# Side-chain changes in a minibinder against a streptococcal GNAT acetyltransferase

The starting design was a 63-residue minibinder that laid two helices against a GNAT family acetyltransferase from Streptococcus. The structures and binding outcomes described here all came from computation, not experiment.

Target sequence: MEITAFEERYQSQVIDFILRIQQEEFELSISLDEQPDLLDIKKYYPNRFWLATEKEQVIGCIGLVLLDNDNVALKKMFVHSAARQKGVGKLLMVQFMNYCQKCGIHSVFLGTTSRFKAAQYFYQKVGFAEITKDNLPDDFPILDVDDRFYQFHLN

Starting design: SYITIEFDDDGYIKPITAEIPEGASAAETAQINLLLAYLRDNKGIRKFSEEERREIERILREN

Predicted starting complex, target first:
Amino acid sequence: MEITAFEERYQSQVIDFILRIQQEEFELSISLDEQPDLLDIKKYYPNRFWLATEKEQVIGCIGLVLLDNDNVALKKMFVHSAARQKGVGKLLMVQFMNYCQKCGIHSVFLGTTSRFKAAQYFYQKVGFAEITKDNLPDDFPILDVDDRFYQFHLN
Amino acid sequence: SYITIEFDDDGYIKPITAEIPEGASAAETAQINLLLAYLRDNKGIRKFSEEERREIERILREN
């Protein structure tokens, strides 16, 4: 198992990986058309999208979107169900937070769906605090399926 | 210093030692705690190959 930056050879595999979790595992009413950032990950996440891979198979991912005022949005955090007990999400978050620290990021914001109960528990254990939608930055990319919001305040 | 680990001859994680540096930022503290939790989740559960050990050591060194 390896943590690496996104490469274009993984583009279609990442789309299939994310959509399978969203649509099949959690039965969310969300299409690829509603997620234009997935159509071209290198363009929307230049050097800010990380993968967990095992024998060149994507088993996890996490993306970072730059916002104004040195804030960021944590996007597209997914881990394969079989890999969730191995702590893969922890290593992805370490990579994400390392980038944030090196870039002097002020806060990390995220939105998730209440259907992702394990993800909400994970964010709370990392140290994210739940916030209301009104407390999101104006430029935060809200997804229609997201109904729970969190903030991690860095320095 | 941060986290020190060793692997036994079979590739299992031996006891883990860690020290959070004085004055660590919130991000650094979260990274150390996440790495400790990862190591604890895998201790006694699986063997690490030499290549996997090198990857973990790289991650620990960089974070």

The binder's first helix ran along the target helix bearing Lys90, Val94 and Met97, and reached the target's Phe152. Its second helix met the target's N-terminal strand and Leu91. Each trial changed several binder residues in the best design so far, called the template, which was replaced only when a variant ranked higher.

## Trial 1

Ala26Pro, Ala30Met and Gln31Thr altered the first helix, where both alanines touched the target's Phe152 and Gln31 lay against its Met97 and Asn98. Predicted affinity increased, and the variant became the template. Pro26 kept its contact, Thr31 moved to target Val94, and Met30 reached the target's Met97, Val126, Phe128 and Phe152. Methionine plausibly filled hydrophobic space that alanine had left empty, although its effect was not isolated.

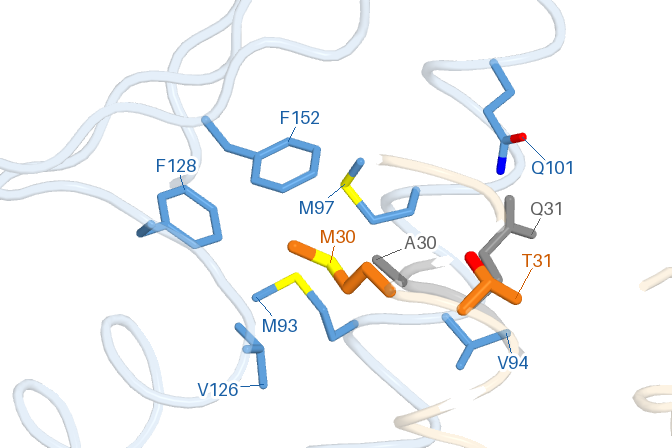
Ala30Met and Gln31Thr near target Val94, Met97 and Phe152, with old side chains gray, new ones orange and target residues blue. In every panel, a dashed line is a polar contact in that particular model; a bond that most other predictions lack is treated as absent in the text.

## Trial 2

Leu34Phe changed a residue nestled among the target's Lys90, Met93, Val94, Phe122 and Val126. With it came Asp41Glu, at a salt bridge to target Lys90, and Glu55Tyr, beside target Glu2 and Ile3. The variant ranked far lower. Phe34 kept the same neighbours, the salt bridge survived and Tyr55 hydrogen-bonded to target Gln95, but binder residues 26, 30 and 31 lost contacts. The bulkier ring at 34 may have displaced the helix.

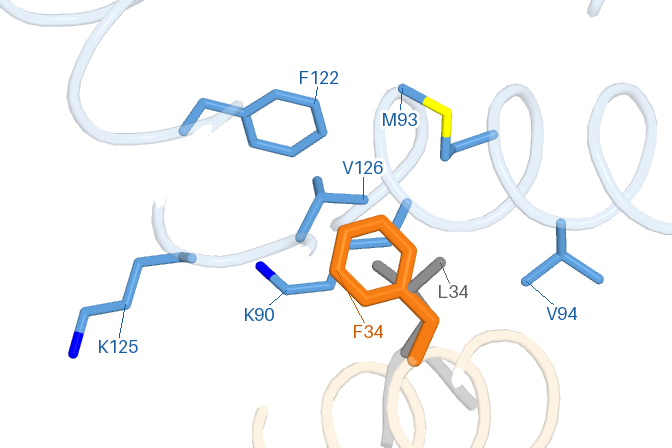
Leu34Phe among target Met93, Val94, Phe122 and Val126.

## Trial 3

Thr31Arg, Ala37Glu, Glu55Asn and Asn63Gln replaced residues touching, respectively, the target's Val94, Lys90, N-terminal strand and Asn98. The ranking was essentially unchanged, so the template stayed. Arg31 hydrogen-bonded to target Gln101 and Glu37 paired with Lys90, while hydrogen bonds at 55 and 63 disappeared. Gains and losses may have cancelled.

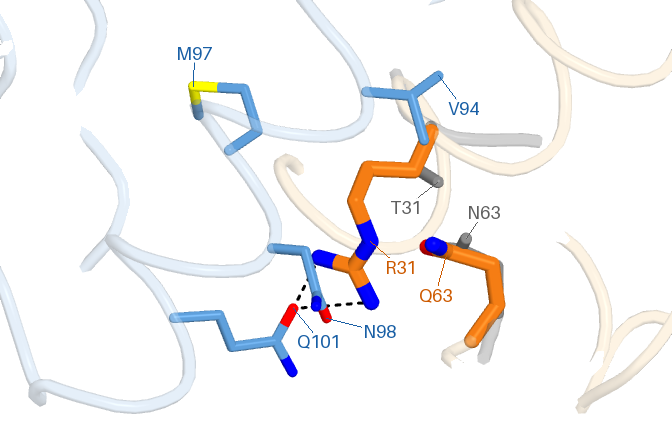
Thr31Arg and Asn63Gln beside target Val94, Asn98 and Gln101.

## Trial 4

Leu34Gln, in the hydrophobic pocket, was combined with Asn42Tyr and Glu62Asn. Asn42 had hydrogen-bonded to the target's Lys86 backbone, and Glu62 had grazed its Asn98. Predicted affinity decreased sharply, and the binder could not be placed reliably. Burying a polar amide among nonpolar side chains was a likely cost, though no contacts could confirm it.

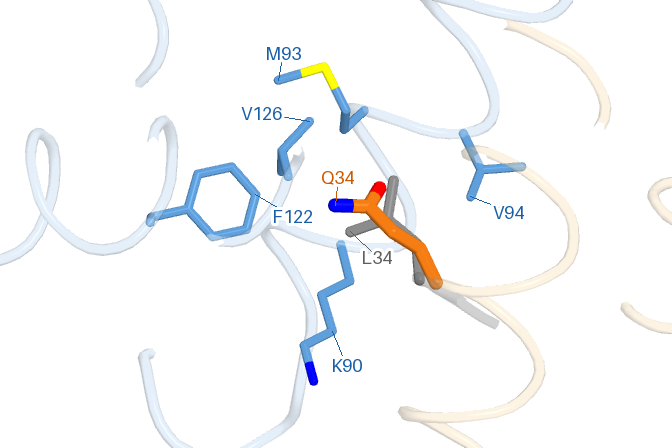
Leu34Gln with target Met93, Val94, Phe122 and Val126.

## Trial 5

Pro26Phe and Ala30's successor change, Met30His, altered the residues facing the target's Phe152, while Ala37Gln and Glu55Arg altered contacts with its Lys90 and N-terminal strand. This design ranked far below the template and had no dependable modelled position. Histidine, more polar and rigid than methionine, may have fitted the hydrophobic patch poorly.

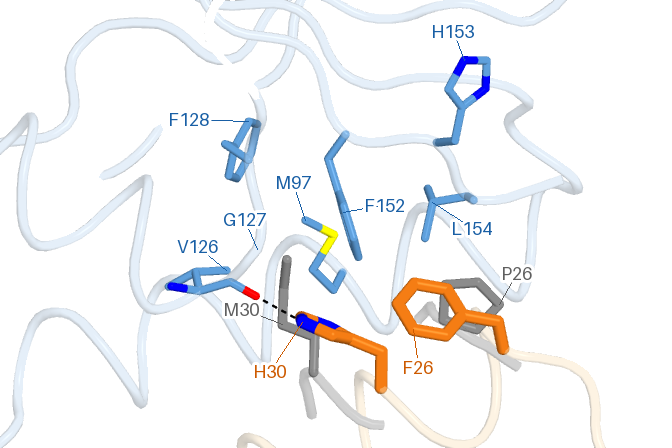
Met30His and Pro26Phe near target Met97, Phe128 and Phe152.

## Trial 6

Glu51Ser, Glu62Gln and Asn63Gln lay toward the binder's C-terminus. Glu51 had sat close to the target's like-charged Glu2, Glu62 had brushed its Asn98, and Asn63 had hydrogen-bonded to that asparagine. The variant ranked higher, and all three changes were carried forward. Ser51 made no lasting contact and the glutamines only light ones, but binder Arg58 regained a hydrogen bond to the target's Ile3 backbone that had been lost in trial 1. Relief of charge repulsion may have let the second helix settle.

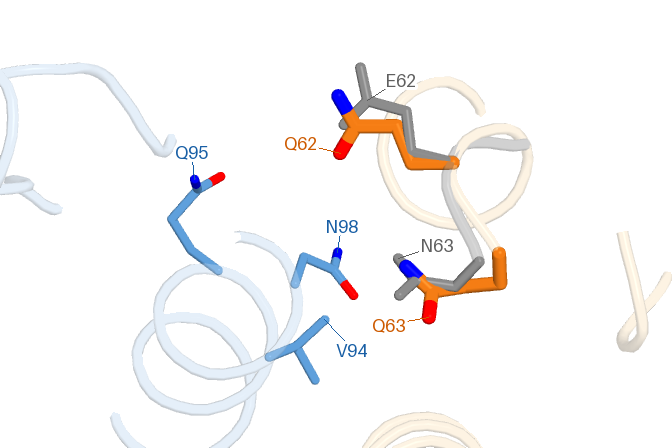
Asn63Gln and Glu62Gln beside target Val94, Gln95 and Asn98.

## Trial 7

Glu28Asp and Gln63Pro changed residues in light contact with target Gln101 and Asn98, respectively. Asp41Glu lengthened the partner of target Lys90, and Glu52Gln removed a charge near target Glu54. A large decrease in predicted affinity followed. Asp28 gained a hydrogen bond and the salt bridge persisted, but binder Glu55 and Arg58 let go of the N-terminal strand. That loss may have mattered, although its cause was unclear.

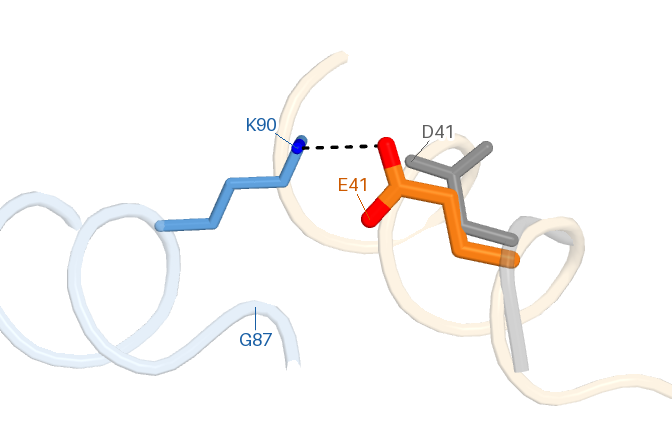
Asp41Glu near target Gly87 and Lys90.

## Trial 8

Leu34Ile, Leu35Ile and Tyr38Phe altered the pocket residue, its neighbour on target Val94, and the ring covering the target's Lys86, Gly87, Lys90 and Leu91. Conservative as they were, the variant ranked much lower. Ile34 fell short of target Phe122, and Phe38 retained only Gly87 and Leu91. Isoleucine branches nearer the backbone than leucine, which probably suited the pocket less well.

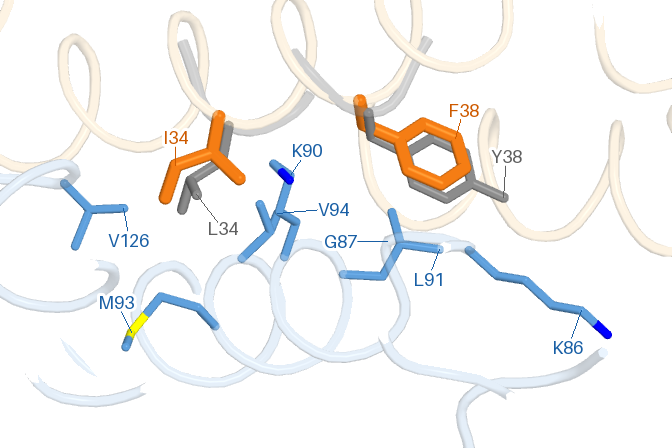
Leu34Ile and Tyr38Phe against target Gly87, Leu91, Val94 and Val126.

## Trial 9

Ala27Val enlarged a residue touching target Gln101 and Leu154. Asn42Lys and Arg58His replaced hydrogen-bonding partners of the target backbone, and Gln63Met a light contact near target Asn98. Predicted affinity decreased steeply. Val27 additionally reached target Met97, but the other new residues made no stable contact, and binder Asp41 lost its salt bridge. The polar losses probably outweighed the added packing.

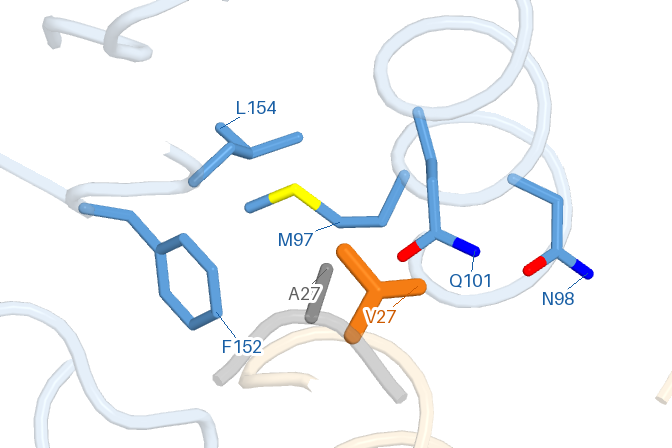
Ala27Val beside target Met97, Gln101 and Leu154.

## Trial 10

Ala27Thr, Leu34Met, Tyr38His and Asn42Glu spanned the first helix, replacing contacts from the target's Leu154 through the pocket to its Lys86. The result ranked far lower, and its placement was uncertain. Changing the pocket residue and the nearby ring together may have disturbed the central packing, but there were no reliable contacts to inspect.

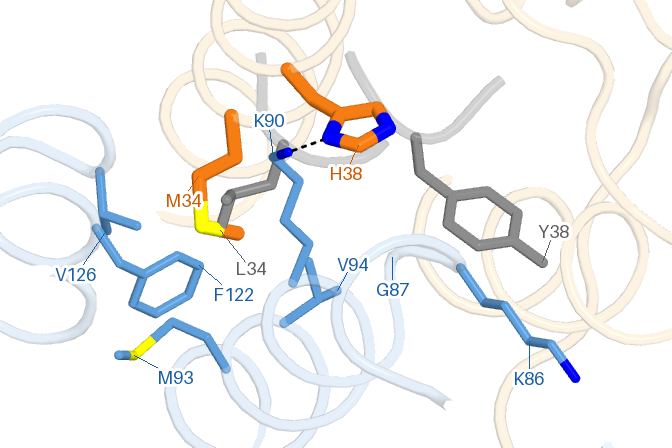
Leu34Met and Tyr38His near target Gly87, Lys90, Val94 and Phe122.

## Trial 11

Gly11Ile changed a loop residue with no regular target contact. Tyr38Val removed the ring lying over target Lys86 to Leu91, and Glu55Thr shortened the side chain meeting target Glu2 and Ile3. Predicted affinity decreased greatly. Val38 held Lys90 and Leu91, Thr55 touched Ile3, and binder Ile59 lost Leu91. The contacts offered no clear explanation; Ile11, still away from the target, may have strained a loop that needed glycine's flexibility.

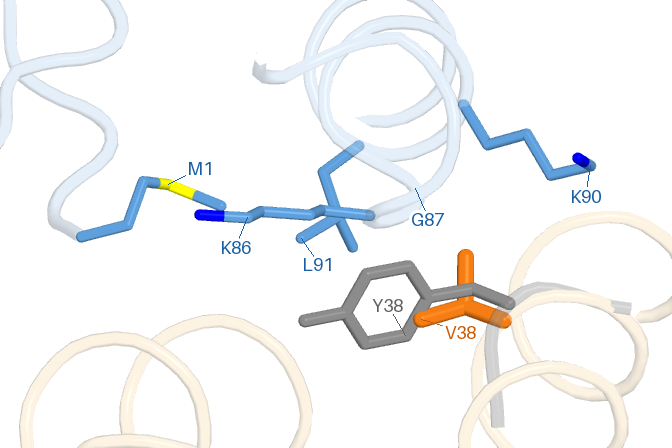
Tyr38Val near target Lys86, Lys90 and Leu91.

## Trial 12

Ala37Tyr enlarged a residue resting on target Lys90, Glu52Gly removed the acid near target Glu54, and Arg58Gln replaced a partner of the target's Ile3 backbone. The design ranked far beneath the template. Tyr37 extended to target Lys125, but Gly52 and Gln58 made no lasting contact. Glycine may have destabilised the second helix just as that helix lost a hydrogen bond to the target.

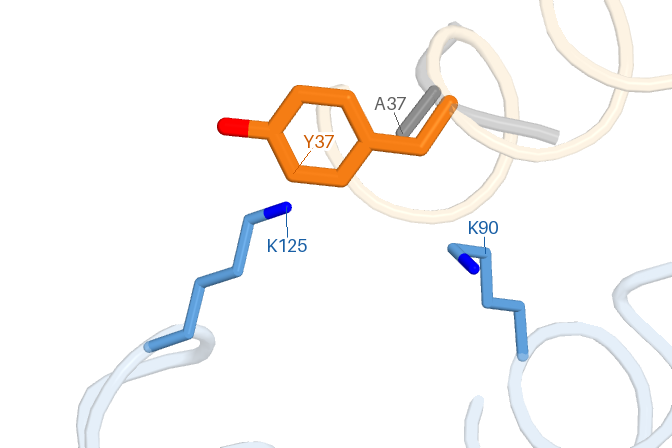
Ala37Tyr beside target Lys90 and Lys125.

## Trial 13

Leu34Thr and Ala37Gly shrank the residues in the pocket and on target Lys90, while Glu28Phe and Gln63Arg changed light contacts near target Gln101 and Asn98. Predicted affinity decreased by a wide margin. Thr34 lost the target's Met93, Phe122 and Val126, and Gly37 scarcely reached Lys90. An underfilled pocket and a more flexible helix were plausible causes.

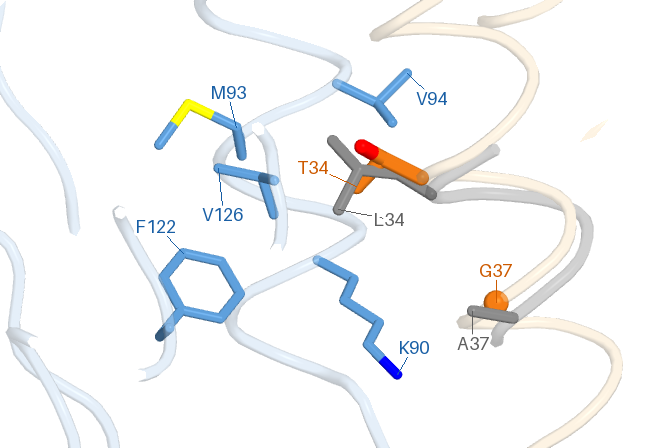
Leu34Thr and Ala37Gly with target Lys90, Val94 and Phe122.

## Trial 14

Glu28Arg changed a residue skimming target Gln101, and Ile59Leu one resting on target Leu91. They were joined by Tyr38Val and Glu55Thr, again replacing the ring over Lys90 and the acid beside Glu2. This variant ranked higher and became the template.

Leu59 spread across the target's Leu91, Val94 and Gln95, and the backbone of Arg28 hydrogen-bonded to Gln101. Binder Arg46 bonded to the target's Lys86 backbone, and binder Ser51 and Glu52 to its Met1 backbone, although the Asp41 salt bridge was lost. Because trial 11 also carried Val38 and Thr55, the difference lay in keeping Gly11, adding Arg28 and Leu59, or both. Leucine's broader packing was one likely contributor.

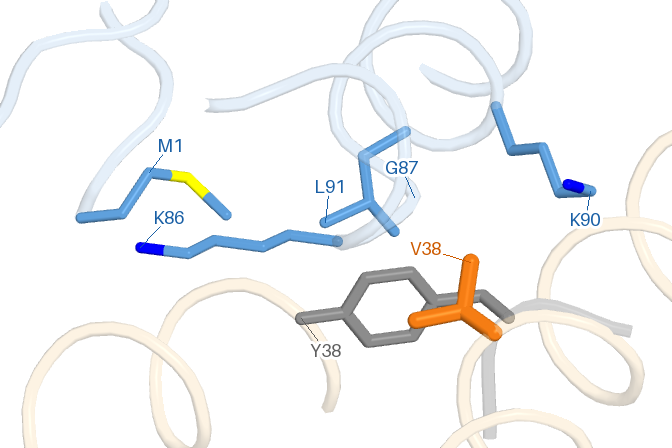
Tyr38Val beside target Gly87, Lys90 and Leu91.

## Trial 15

Ser25Asn and Ala27Glu altered residues near target Gln101, the alanine also touching Leu154. Arg46His replaced the loop residue bonded to target Lys86. Predicted affinity decreased. Asn25 and Glu27 kept their predecessors' contacts, whereas His46 disengaged. That loss, or a charge placed against nonpolar Leu154, could have been responsible.

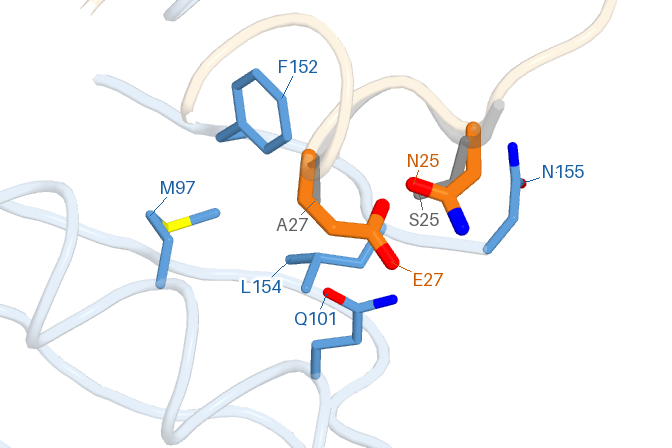
Ala27Glu and Ser25Asn near target Gln101 and Leu154.

## Trial 16

Leu34Ile, Ala37Val and Leu59Thr put β-branched residues in the pocket, on target Lys90 and over target Leu91, while Gln62Glu replaced a hydrogen-bonding partner of target Asn98. The variant ranked much lower. Ile34 missed the target's Met93 and Phe122, Thr59 exchanged Leu91 and Gln95 for a bond to Asn98, and Glu62 lost its own. As in trial 8, isoleucine appeared to fill the pocket incompletely.

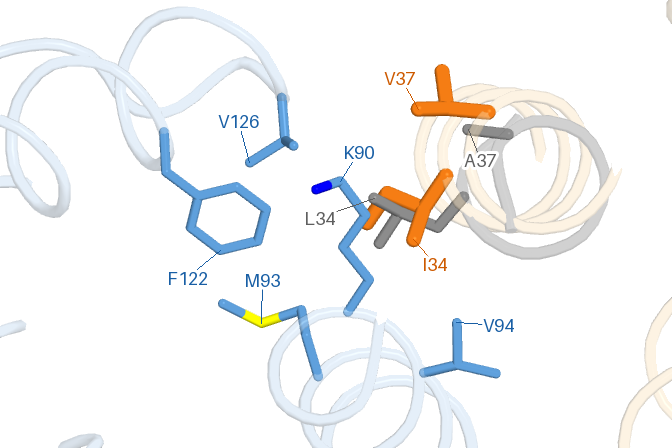
Leu34Ile and Ala37Val against target Lys90, Val94 and Val126.

## Trial 17

Thr4Ser and Glu22Pro changed loop residues away from the interface, and Arg46Lys the partner of target Lys86. Predicted affinity held about level, and the template was retained. None of the new residues engaged the target steadily. The Arg46 bond therefore seemed dispensable, which made its loss a weaker explanation for trial 15.

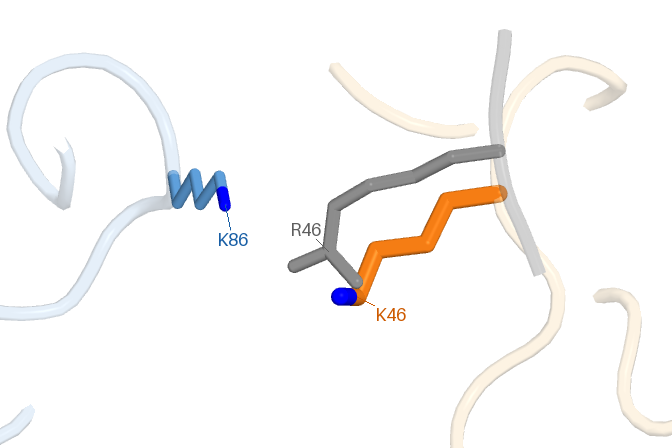
Arg46Lys near target Lys86.

## Trial 18

Pro26Ser, Ala37Asp, Arg46Asn and Leu59Lys placed polar residues at contacts with the target's Phe152, Lys90, Lys86 and Leu91, respectively. The design ranked lower. Ser26 added a hydrogen bond to the target's His153 backbone, Asp37 stayed on Lys90 and Asn46 disengaged. Lys59 bonded to target Gln95 but left Leu91 and Val94, suggesting that polar contacts compensated poorly for hydrophobic packing there.

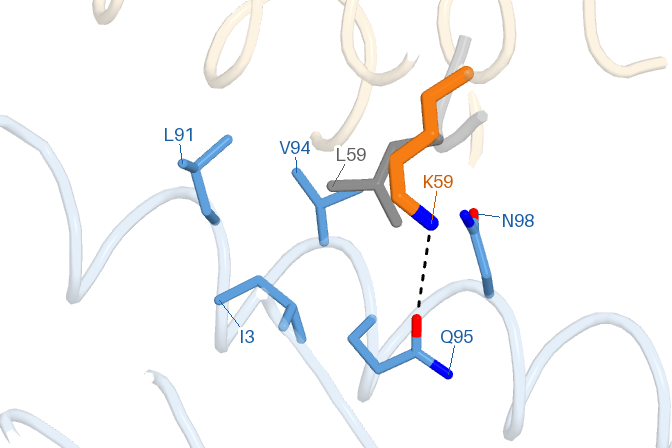
Leu59Lys beside target Leu91, Val94 and Gln95.

## Trial 19

Ala37Glu and Arg46Lys revisited the contacts with target Lys90 and Lys86, while Arg40Lys and Ile45Lys changed residues with no sustained target contact. Predicted affinity decreased. Glu37 formed salt bridges with the target's Lys90 and Lys125, and Lys46 kept the backbone bond, so the contacts did not readily explain the result. Exposed salt bridges often contribute little, because water competes for both charges.

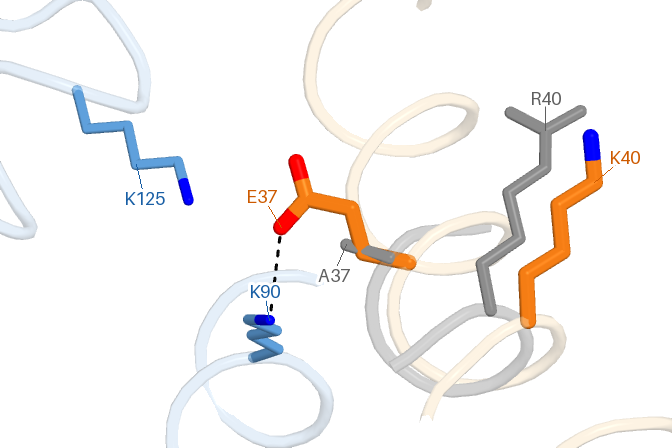
Ala37Glu and Arg40Lys near target Lys90 and Lys125.

## The final design and what the target favoured

The best design was that of trial 14, which also carried the changes from trials 1 and 6. It ranked far higher than the start, and its interface was modelled with confidence.

Final design: SYITIEFDDDGYIKPITAEIPEGASPARTMTINLLLAVLRDNKGIRKFSESERRTIERLLRQQ

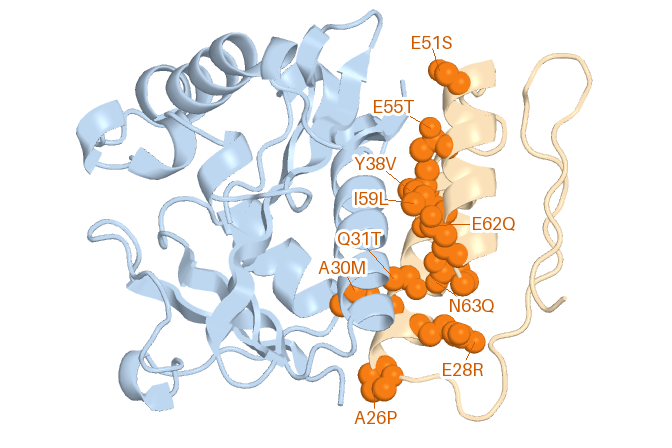
The final complex, with the target pale blue, the binder pale orange and side chains differing from the start shown as orange spheres.

The predictions favoured a hydrophobic core of well-fitted side chains, though no change was tested alone. Binder Leu34 occupied the pocket formed by the target's Met93, Val94, Phe122 and Val126, and every variant replacing it ranked far lower. Flexible, nonpolar Met30 suited the adjoining patch around target Phe128 and Phe152, while Leu59 covered target Leu91 and Val94. Compact residues at binder positions 26, 27, 31, 37 and 38 completed the packing.

At the rim, the favoured design had neutral Ser51 and Thr55 near the target's acidic Glu2. It made hydrogen bonds from Ser51, Glu52 and Arg58 to the target's N-terminal backbone, and from Gln62 and Gln63 to its Asn98. The predictions argued against reshaping position 34, making 30 or 59 polar, or introducing glycine into the helices, and added salt bridges to the target's Lys90 brought no evident benefit.